Scientist: The target is an acyl carrier protein from Streptomycetaceae: MSTSTAEEGLVRRIAELLREVVGEDRAWLDAVGPDTRVDGELLVESHELASWNLALRHHYGDQVDLVAHVAGLDIDQIIELTVGDVAAHVTARREDGEDGATAAAAGPAGATSPTRSAGPTGSGV

The starting minibinder is: SRREAMRVMNPVLRPLVRRLGGNYYVSQGIMSRPFMERYERGLSPEEAAEEAAEEAAPEIRALLAQ

Predicted starting complex, target first:
């Protein structure tokens, strides 16, 4: 119970976004868990997947792209895809986005600073 | 309802996509139109799925023939 609380929280939040997209109620949401199949159990349709993707990108960042992720899956992977797998995708993309966005690791960018002019004048010969 | 009817259509779609390949959700969109047309006209979900699969297969195949 306690060790999976953060993942359960993410699963529940992304399932809530899907609930809004598909127009279901709280009873539906309460039945959704990390092992729930997106296709076989929730019967998510193509246009609903697109809407869910937009909601996920809005809430977790543009580096999250569930539609692109799913487009790379074969049919066997689609059949096995769960809400928990979507949560893992969201987590992984958020981490990648943070690493990519940390181009603000300004150590190297600091070298483009005004001090550049001071350095070359002495030794550029 | 539409979603309950899709519960019958999707199992028919899966082996079609497995055989032809391609994007599952794109193929679902292609098949769902002829499926819903038949379902709304009163065919059973099973009959609608079988007929829609026959109509959708050449269209799905044509999309994949690059």
């Amino acid at each position: 119970m306690s060790t999976s609380t953060a993942e359960e929280g993410l699963v529940r939040r992304i399932a809530e976004l899907l609930r809004e997209v598909v127009g279901e109620d709280r009873a539906w949401l309460d039945a959704v868990g990390p092992d729930t199949r997106v296709d076989g159990e929730l019967l998510v349709e193509s246009h609903e997947l697109a809407s869910w993707n937009l909601a996920l990108r809005h809430h977790y960042g543009d580096q999250v792209d569930l539609v692109a992720h799913v487009a790379g899956l074969d049919i066997d992977q689609i059949i096995e895809l769960t809400v928990g797998d979507v949560a893992a995708h969201v987590t992984a993309r958020r981490e990648d986005g943070e690493d990519g966005a940390t181009a603000a690791a300004a150590g190297p960018a600091g070298a483009t600073s005004p001090t550049r002019s001071a350095g070359p004048t002495g030794s550029g010969v | 309802s539409r979603r309950e009817a899709m519960r019958v259509m999707n199992p028919v779609l899966r082996p079609l996509v497995r055989r032809l390949g391609g994007n599952y959700y794109v193929s679902q969109g292609i098949m769902s139109r002829p499926f819903m047309e038949r379902y709304e006209r009163g065919l059973s979900p099973e009959e609608a799925a079988e007929e829609a699969a026959e109509e959708a297969a050449p269209e799905i195949r044509a999309l994949l023939a690059q």

Colleague: Every structure and binding effect here is computed, a judgment from a model's view of the interface rather than a measurement.

Scientist: What happens with Arg3→Pro, Asn10→Gln and Tyr25→Asn in the binder?

Colleague: That variant is far less likely to bind, by the model, and has no reliable pose. Originally, Arg3 holds the target's Leu43 and Glu48, Asn10 hydrogen-bonds to its Asp39, and Tyr25 rests on its Ser46, Leu49, Val70 and Ile78. Losing the charge or the ring could each hurt.

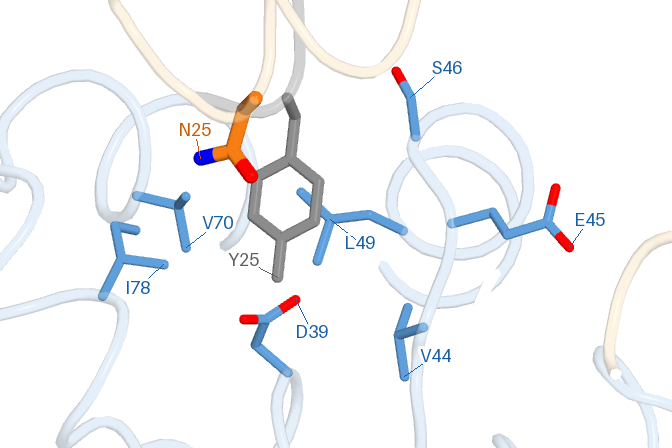
Tyr25→Asn on the earlier pose near target Ser46, Leu49, Val70 and Ile78, with the old side chain gray, the new orange and target residues blue. Throughout, dashed lines are the polar contacts of just the one model drawn; a bond that most other predictions lack is treated as absent in the text.

Scientist: And Gln28→Glu, Arg33→Glu and Ala62→Glu?

Colleague: Predicted affinity falls sharply, with no dependable placement. Only Gln28, in helix 2, has a steady contact beforehand, a hydrogen bond to the target's Ser46 backbone. Added negative charge may suit this acidic surface poorly.

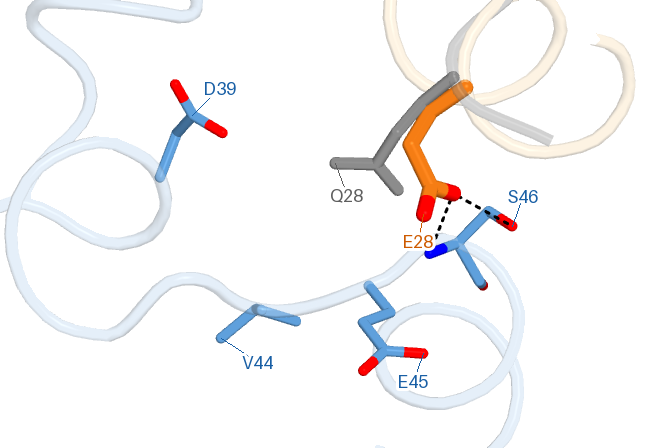
Gln28→Glu with target Asp39, Val44, Glu45 and Ser46.

Scientist: What about Arg7→Pro, Val17→Ile and Tyr24→Arg?

Colleague: They are expected to reduce affinity greatly, leaving the pose uncertain. Arg7 normally lies against the target's Leu43, Val17 against its Ile75, and Tyr24 against its Asp39, Ile75 and Ile78. Proline may also disrupt helix 1, so no single edit can be blamed.

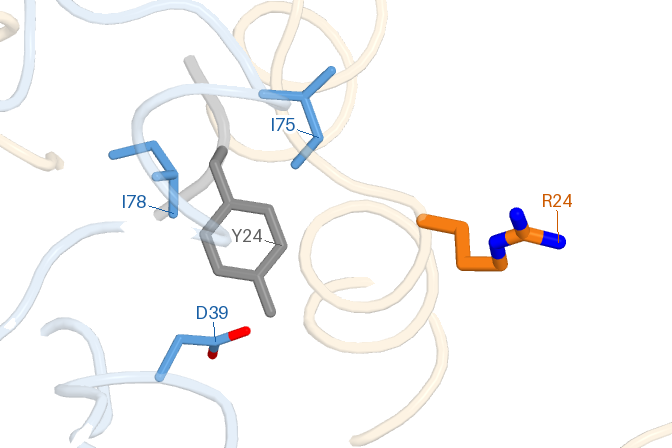
Tyr24→Arg on the earlier pose, with target Asp39, Ile75 and Ile78.

Scientist: Suppose we combine Arg14→Leu, Arg18→Ile and Tyr24→Asn.

Colleague: Binding becomes much less likely, and the model cannot settle on a pose. The arginines form salt bridges with the target's Asp39 and Asp76, respectively, and both touch its Ile75. Their replacements keep only the hydrophobic character, while Tyr24's ring goes too.

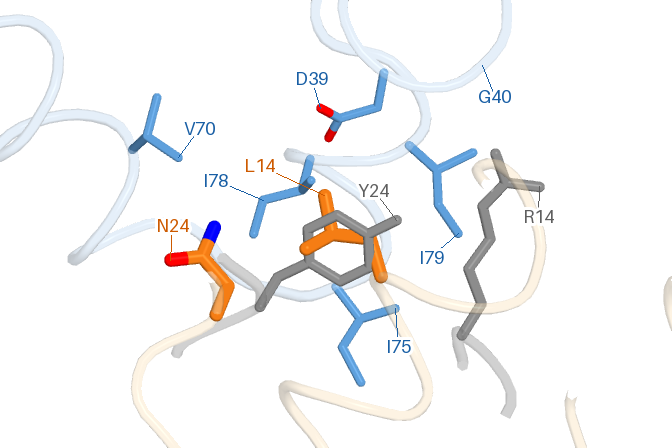
Tyr24→Asn and Arg14→Leu with target Asp39, Ile75, Ile78 and Ile79.

Scientist: How does Arg3→Met fare alone?

Colleague: Expect a large reduction in affinity, with no trustworthy pose. Methionine could mimic Arg3's packing on the target's Leu43, but not its hydrogen bond to that backbone or its salt bridge with Glu48. The charged tip probably matters.

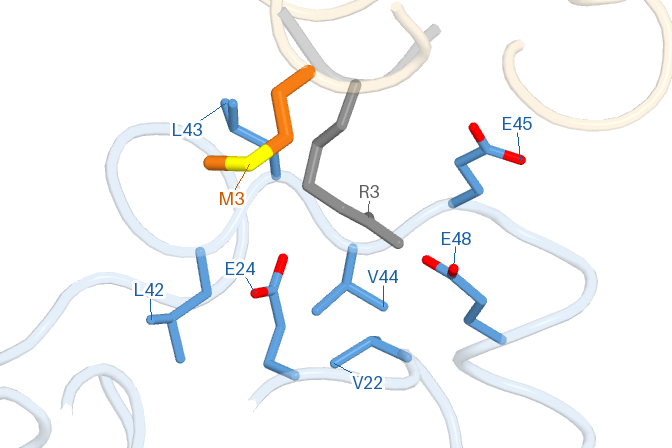
Arg3→Met with target Leu43, Glu45 and Glu48.

Scientist: And Arg2→Glu, Pro11→Glu and Gln28→Glu?

Colleague: The model finds this variant far less likely to bind and cannot place it confidently. Arg2 sits against the target's Glu45, Gln28 bonds to the neighboring backbone, and Pro11 has no lasting contact. Repulsion is again plausible.

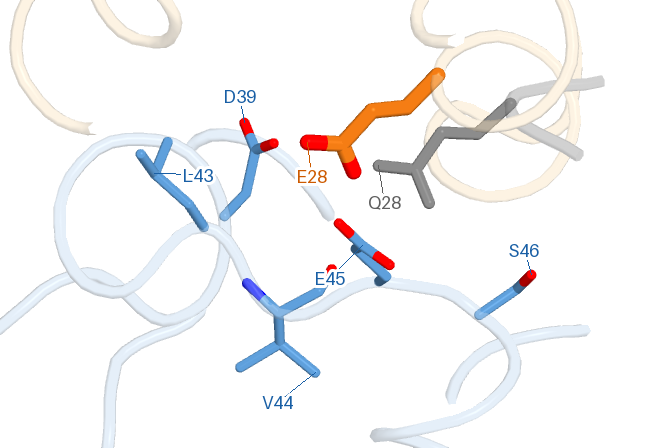
Gln28→Glu with target Asp39, Glu45 and Ser46.

Scientist: What does Tyr25→Leu do?

Colleague: It is expected to reduce affinity steeply, and the pose becomes unreliable. Tyr25 spans the target's Leu49, Val70 and Ile78 while its backbone hydrogen-bonds to Ser46. Leucine is hydrophobic too, so the ring's size and shape seem important.

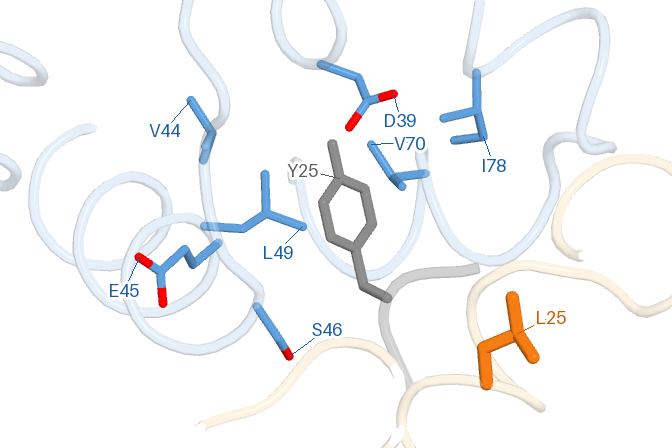
Tyr25→Leu on the earlier pose, with target Ser46, Leu49, Val70 and Ile78.

Scientist: And Tyr24→Asn by itself?

Colleague: Binding is far less likely, by the model, with no clear pose. Tyr24 hydrogen-bonds to the target's Asp39 while covering its Ile75 and Ile78. Asparagine can donate a hydrogen bond but is probably too short and polar for both jobs.

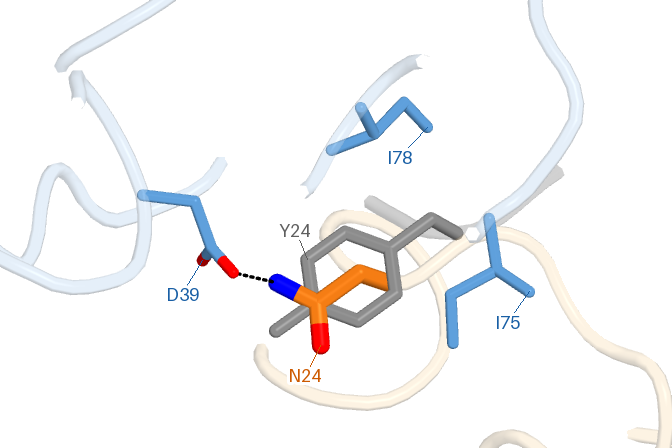
Tyr24→Asn with target Asp39, Ile75 and Ile78.

Scientist: What about Arg14→Tyr, in helix 1?

Colleague: That is expected to enhance affinity, and it becomes the best design so far. A hydrogen bond replaces the salt bridge to the target's Asp39, and packing on its Ile75 and Ile79 remains, although binder Tyr25 loses touch with target Ile78. A ring may suit those isoleucines better than a flexible, charged chain.

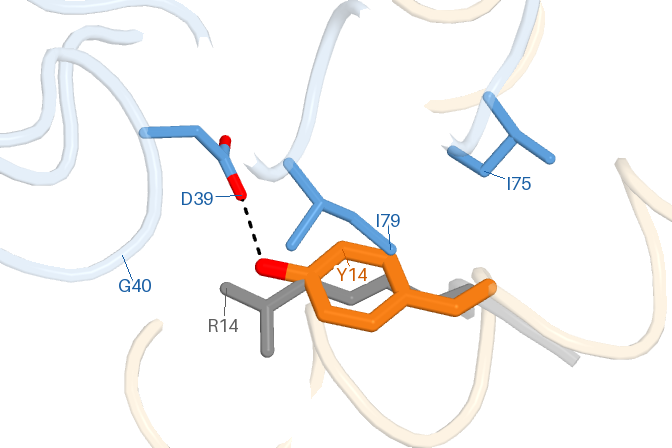
Arg14→Tyr with target Asp39, Ile75 and Ile79.

Scientist: Keeping Tyr14, what follows from Tyr24→Thr?

Colleague: A large drop in predicted affinity, and no convincing pose. Threonine keeps a hydroxyl but presumably cannot reach the target's Asp39 while covering its Ile75 and Ile78.

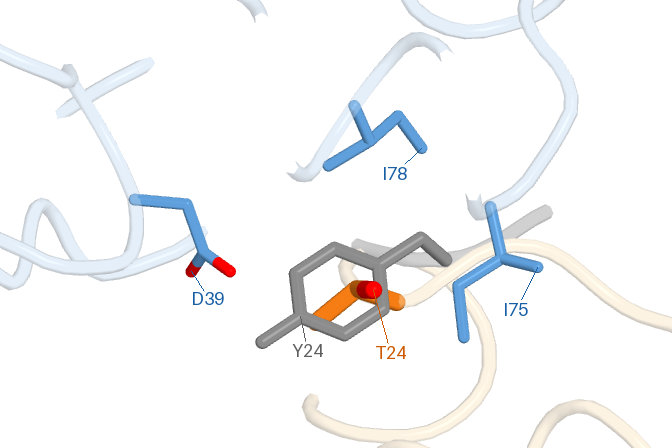
Tyr24→Thr with target Asp39, Ile75 and Ile78.

Scientist: And Tyr14→Thr, Asn23→Asp and Tyr25→Asp?

Colleague: By the model, binding is much less likely and the placement uncertain. The variant removes rings from both the target's Ile75–Ile79 surface and its Leu49–Val70 surface. It also adds acids, including where the binder's loop grazes target Ala71. Their effects cannot be separated.

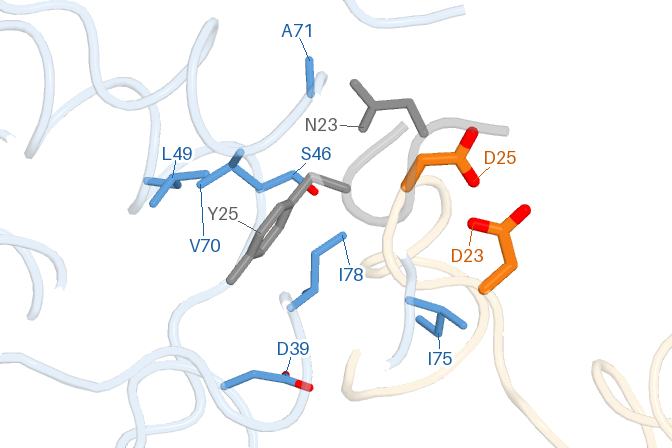
Tyr25→Asp and Asn23→Asp with target Leu49, Val70 and Ala71.

Scientist: How about Val17→Trp?

Colleague: Affinity is expected to fall a long way, with no reliable pose. Val17 nestles against the target's Ile75, and the much larger tryptophan may not fit.

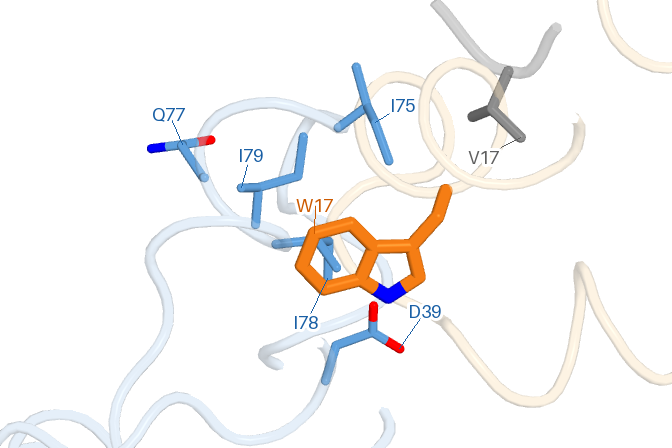
Val17→Trp on the earlier pose, with target Ile75, Ile78 and Ile79.

Scientist: And Asn10→Arg?

Colleague: The variant is more likely to bind, by the model, so Arg10 joins Tyr14 in the best design so far. Asparagine only hydrogen-bonds to the target's Asp39. Arginine forms a salt bridge there, packs against Asp39 and Leu43, and bonds to the Val44 backbone, so length and charge probably both help. Binder Asn23 also settles onto target Ala71, and Tyr25 regains target Ile78.

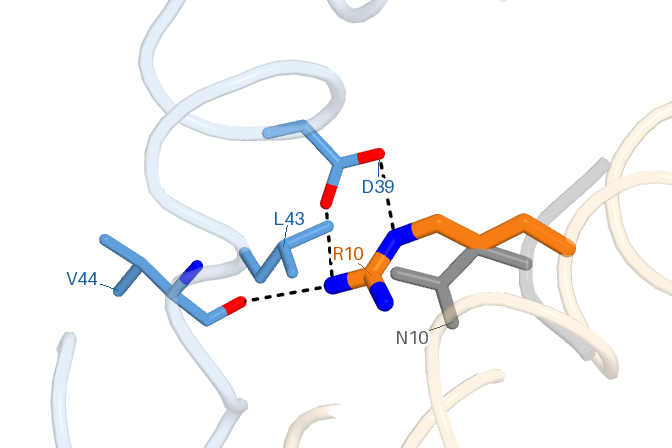
Asn10→Arg with target Asp39, Leu43 and Val44.

Scientist: What of Arg10→Asn, Tyr14→Arg and Gln28→Glu?

Colleague: They are expected to reduce affinity heavily, leaving no dependable pose. This amounts to the starting design with Glu28, which casts suspicion on that edit beyond the undone gains. Gln28 bonds to the target's Val44 and Ser46 backbone and touches its Glu45. Glutamate lacks the amide donor and may be repelled.

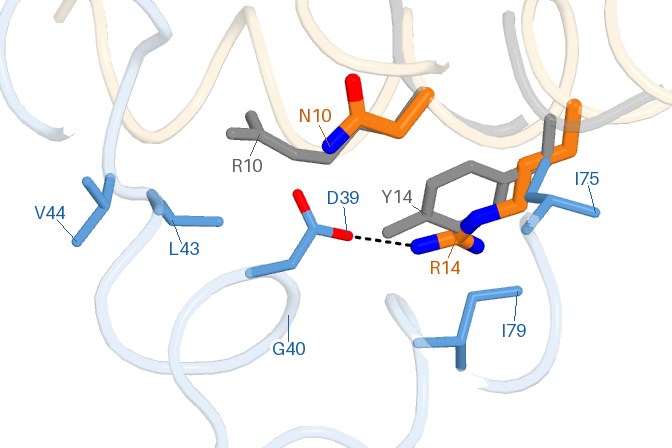
Tyr14→Arg and Arg10→Asn with target Asp39, Leu43, Val44 and Ile75.

Scientist: And Asn23→Ala, in the loop?

Colleague: Predicted affinity drops greatly. Alanine loses the contact with the target's Ala71, binder Arg10 stops packing on target Asp39, and binder Gln28 loses its bond to the target's Val44 backbone. Asparagine may help position helix 2.

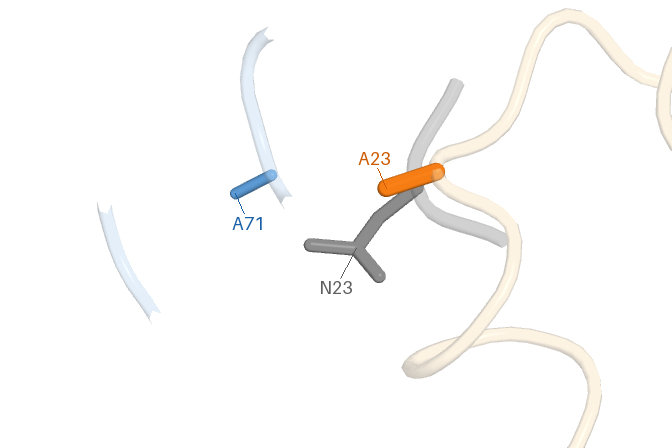
Asn23→Ala with target Ala71.

Scientist: What does Ser32→Arg do in helix 2?

Colleague: It makes binding far less likely, by the model. Serine has no steady contact, whereas arginine forms a salt bridge with the target's Glu45, and binder Arg10 gains a bond to the target's Asp39 backbone. But Arg3 loses its bond to the target's Leu43 backbone, Val17 leaves target Ile75, and Asn23 leaves target Ala71. Those losses may outweigh the gains.

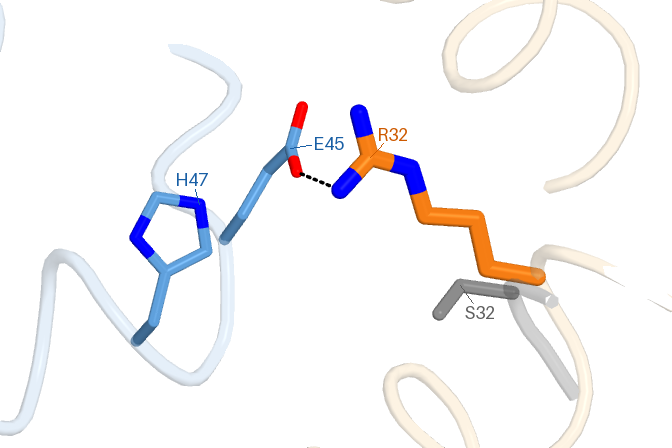
Ser32→Arg with target Glu45 and His47.

Scientist: And Arg18→Ser, Ser32→Arg and Glu59→Val together?

Colleague: These are expected to enhance affinity, and all enter the best design so far. Ser18 gives up the salt bridge with target Asp76 and only brushes target Ile75. Arg32 pairs with target Glu45, while Val59, in helix 3, makes no lasting contact. Binder Gln28 gains a hydrogen bond to target Asp39, but Arg2 loses a salt bridge to target Glu45 and Tyr25 its backbone bond to target Ser46. Since Arg32 alone fares badly, context evidently matters, though the contacts don't explain how.

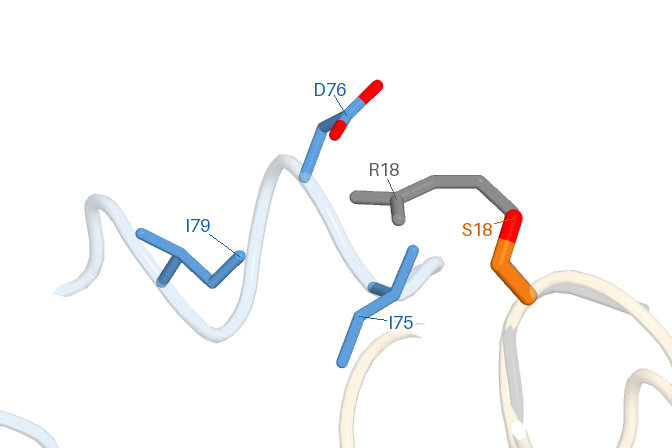
Arg18→Ser with target Ile75, Asp76 and Ile79.

Scientist: What about Ser27→Ala?

Colleague: Expected affinity is essentially unchanged, so Ser27 stays. Neither side chain steadily touches the target. Binder Arg3 loses a salt bridge with target Glu45, apparently at little cost.

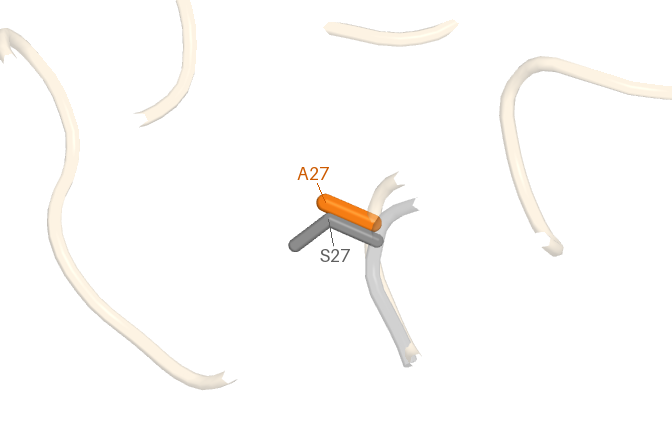
Ser27→Ala, with no target residue near enough to draw.

Scientist: Which design is best overall?

Colleague: The one carrying Asn10→Arg, Arg14→Tyr, Arg18→Ser, Ser32→Arg and Glu59→Val. By the model, it is far more likely to bind than the start and has a confident interface. Its sequence is: SRREAMRVMRPVLYPLVSRLGGNYYVSQGIMRRPFMERYERGLSPEEAAEEAAEEAAPVIRALLAQ

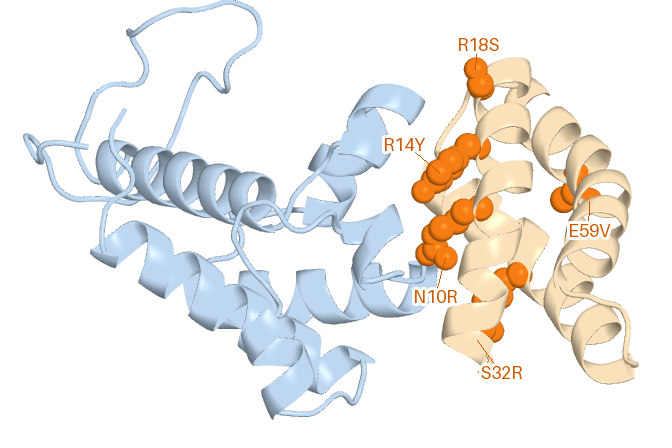
The final complex, with the target pale blue, the binder pale orange and side chains that differ from the start as orange spheres.

Scientist: So what does this target want?

Colleague: The predictions favor tyrosines at binder positions 14 and 24, covering the target's isoleucines while hydrogen-bonding to its Asp39, and another at 25, over its Leu49, Val70 and Ile78. They favor arginines at 3 and 10, which pair with target acids and bond to the backbone of its Leu43–Val44 loop. A compact Val17 and the neutral amides Asn23 and Gln28 complete the interface, while Arg32 is favored only alongside other edits. They disfavor shrinking the tyrosines, removing Arg3's charge, crowding position 17, trimming Asn23, and probably adding acids near the target's Asp39 and Glu45.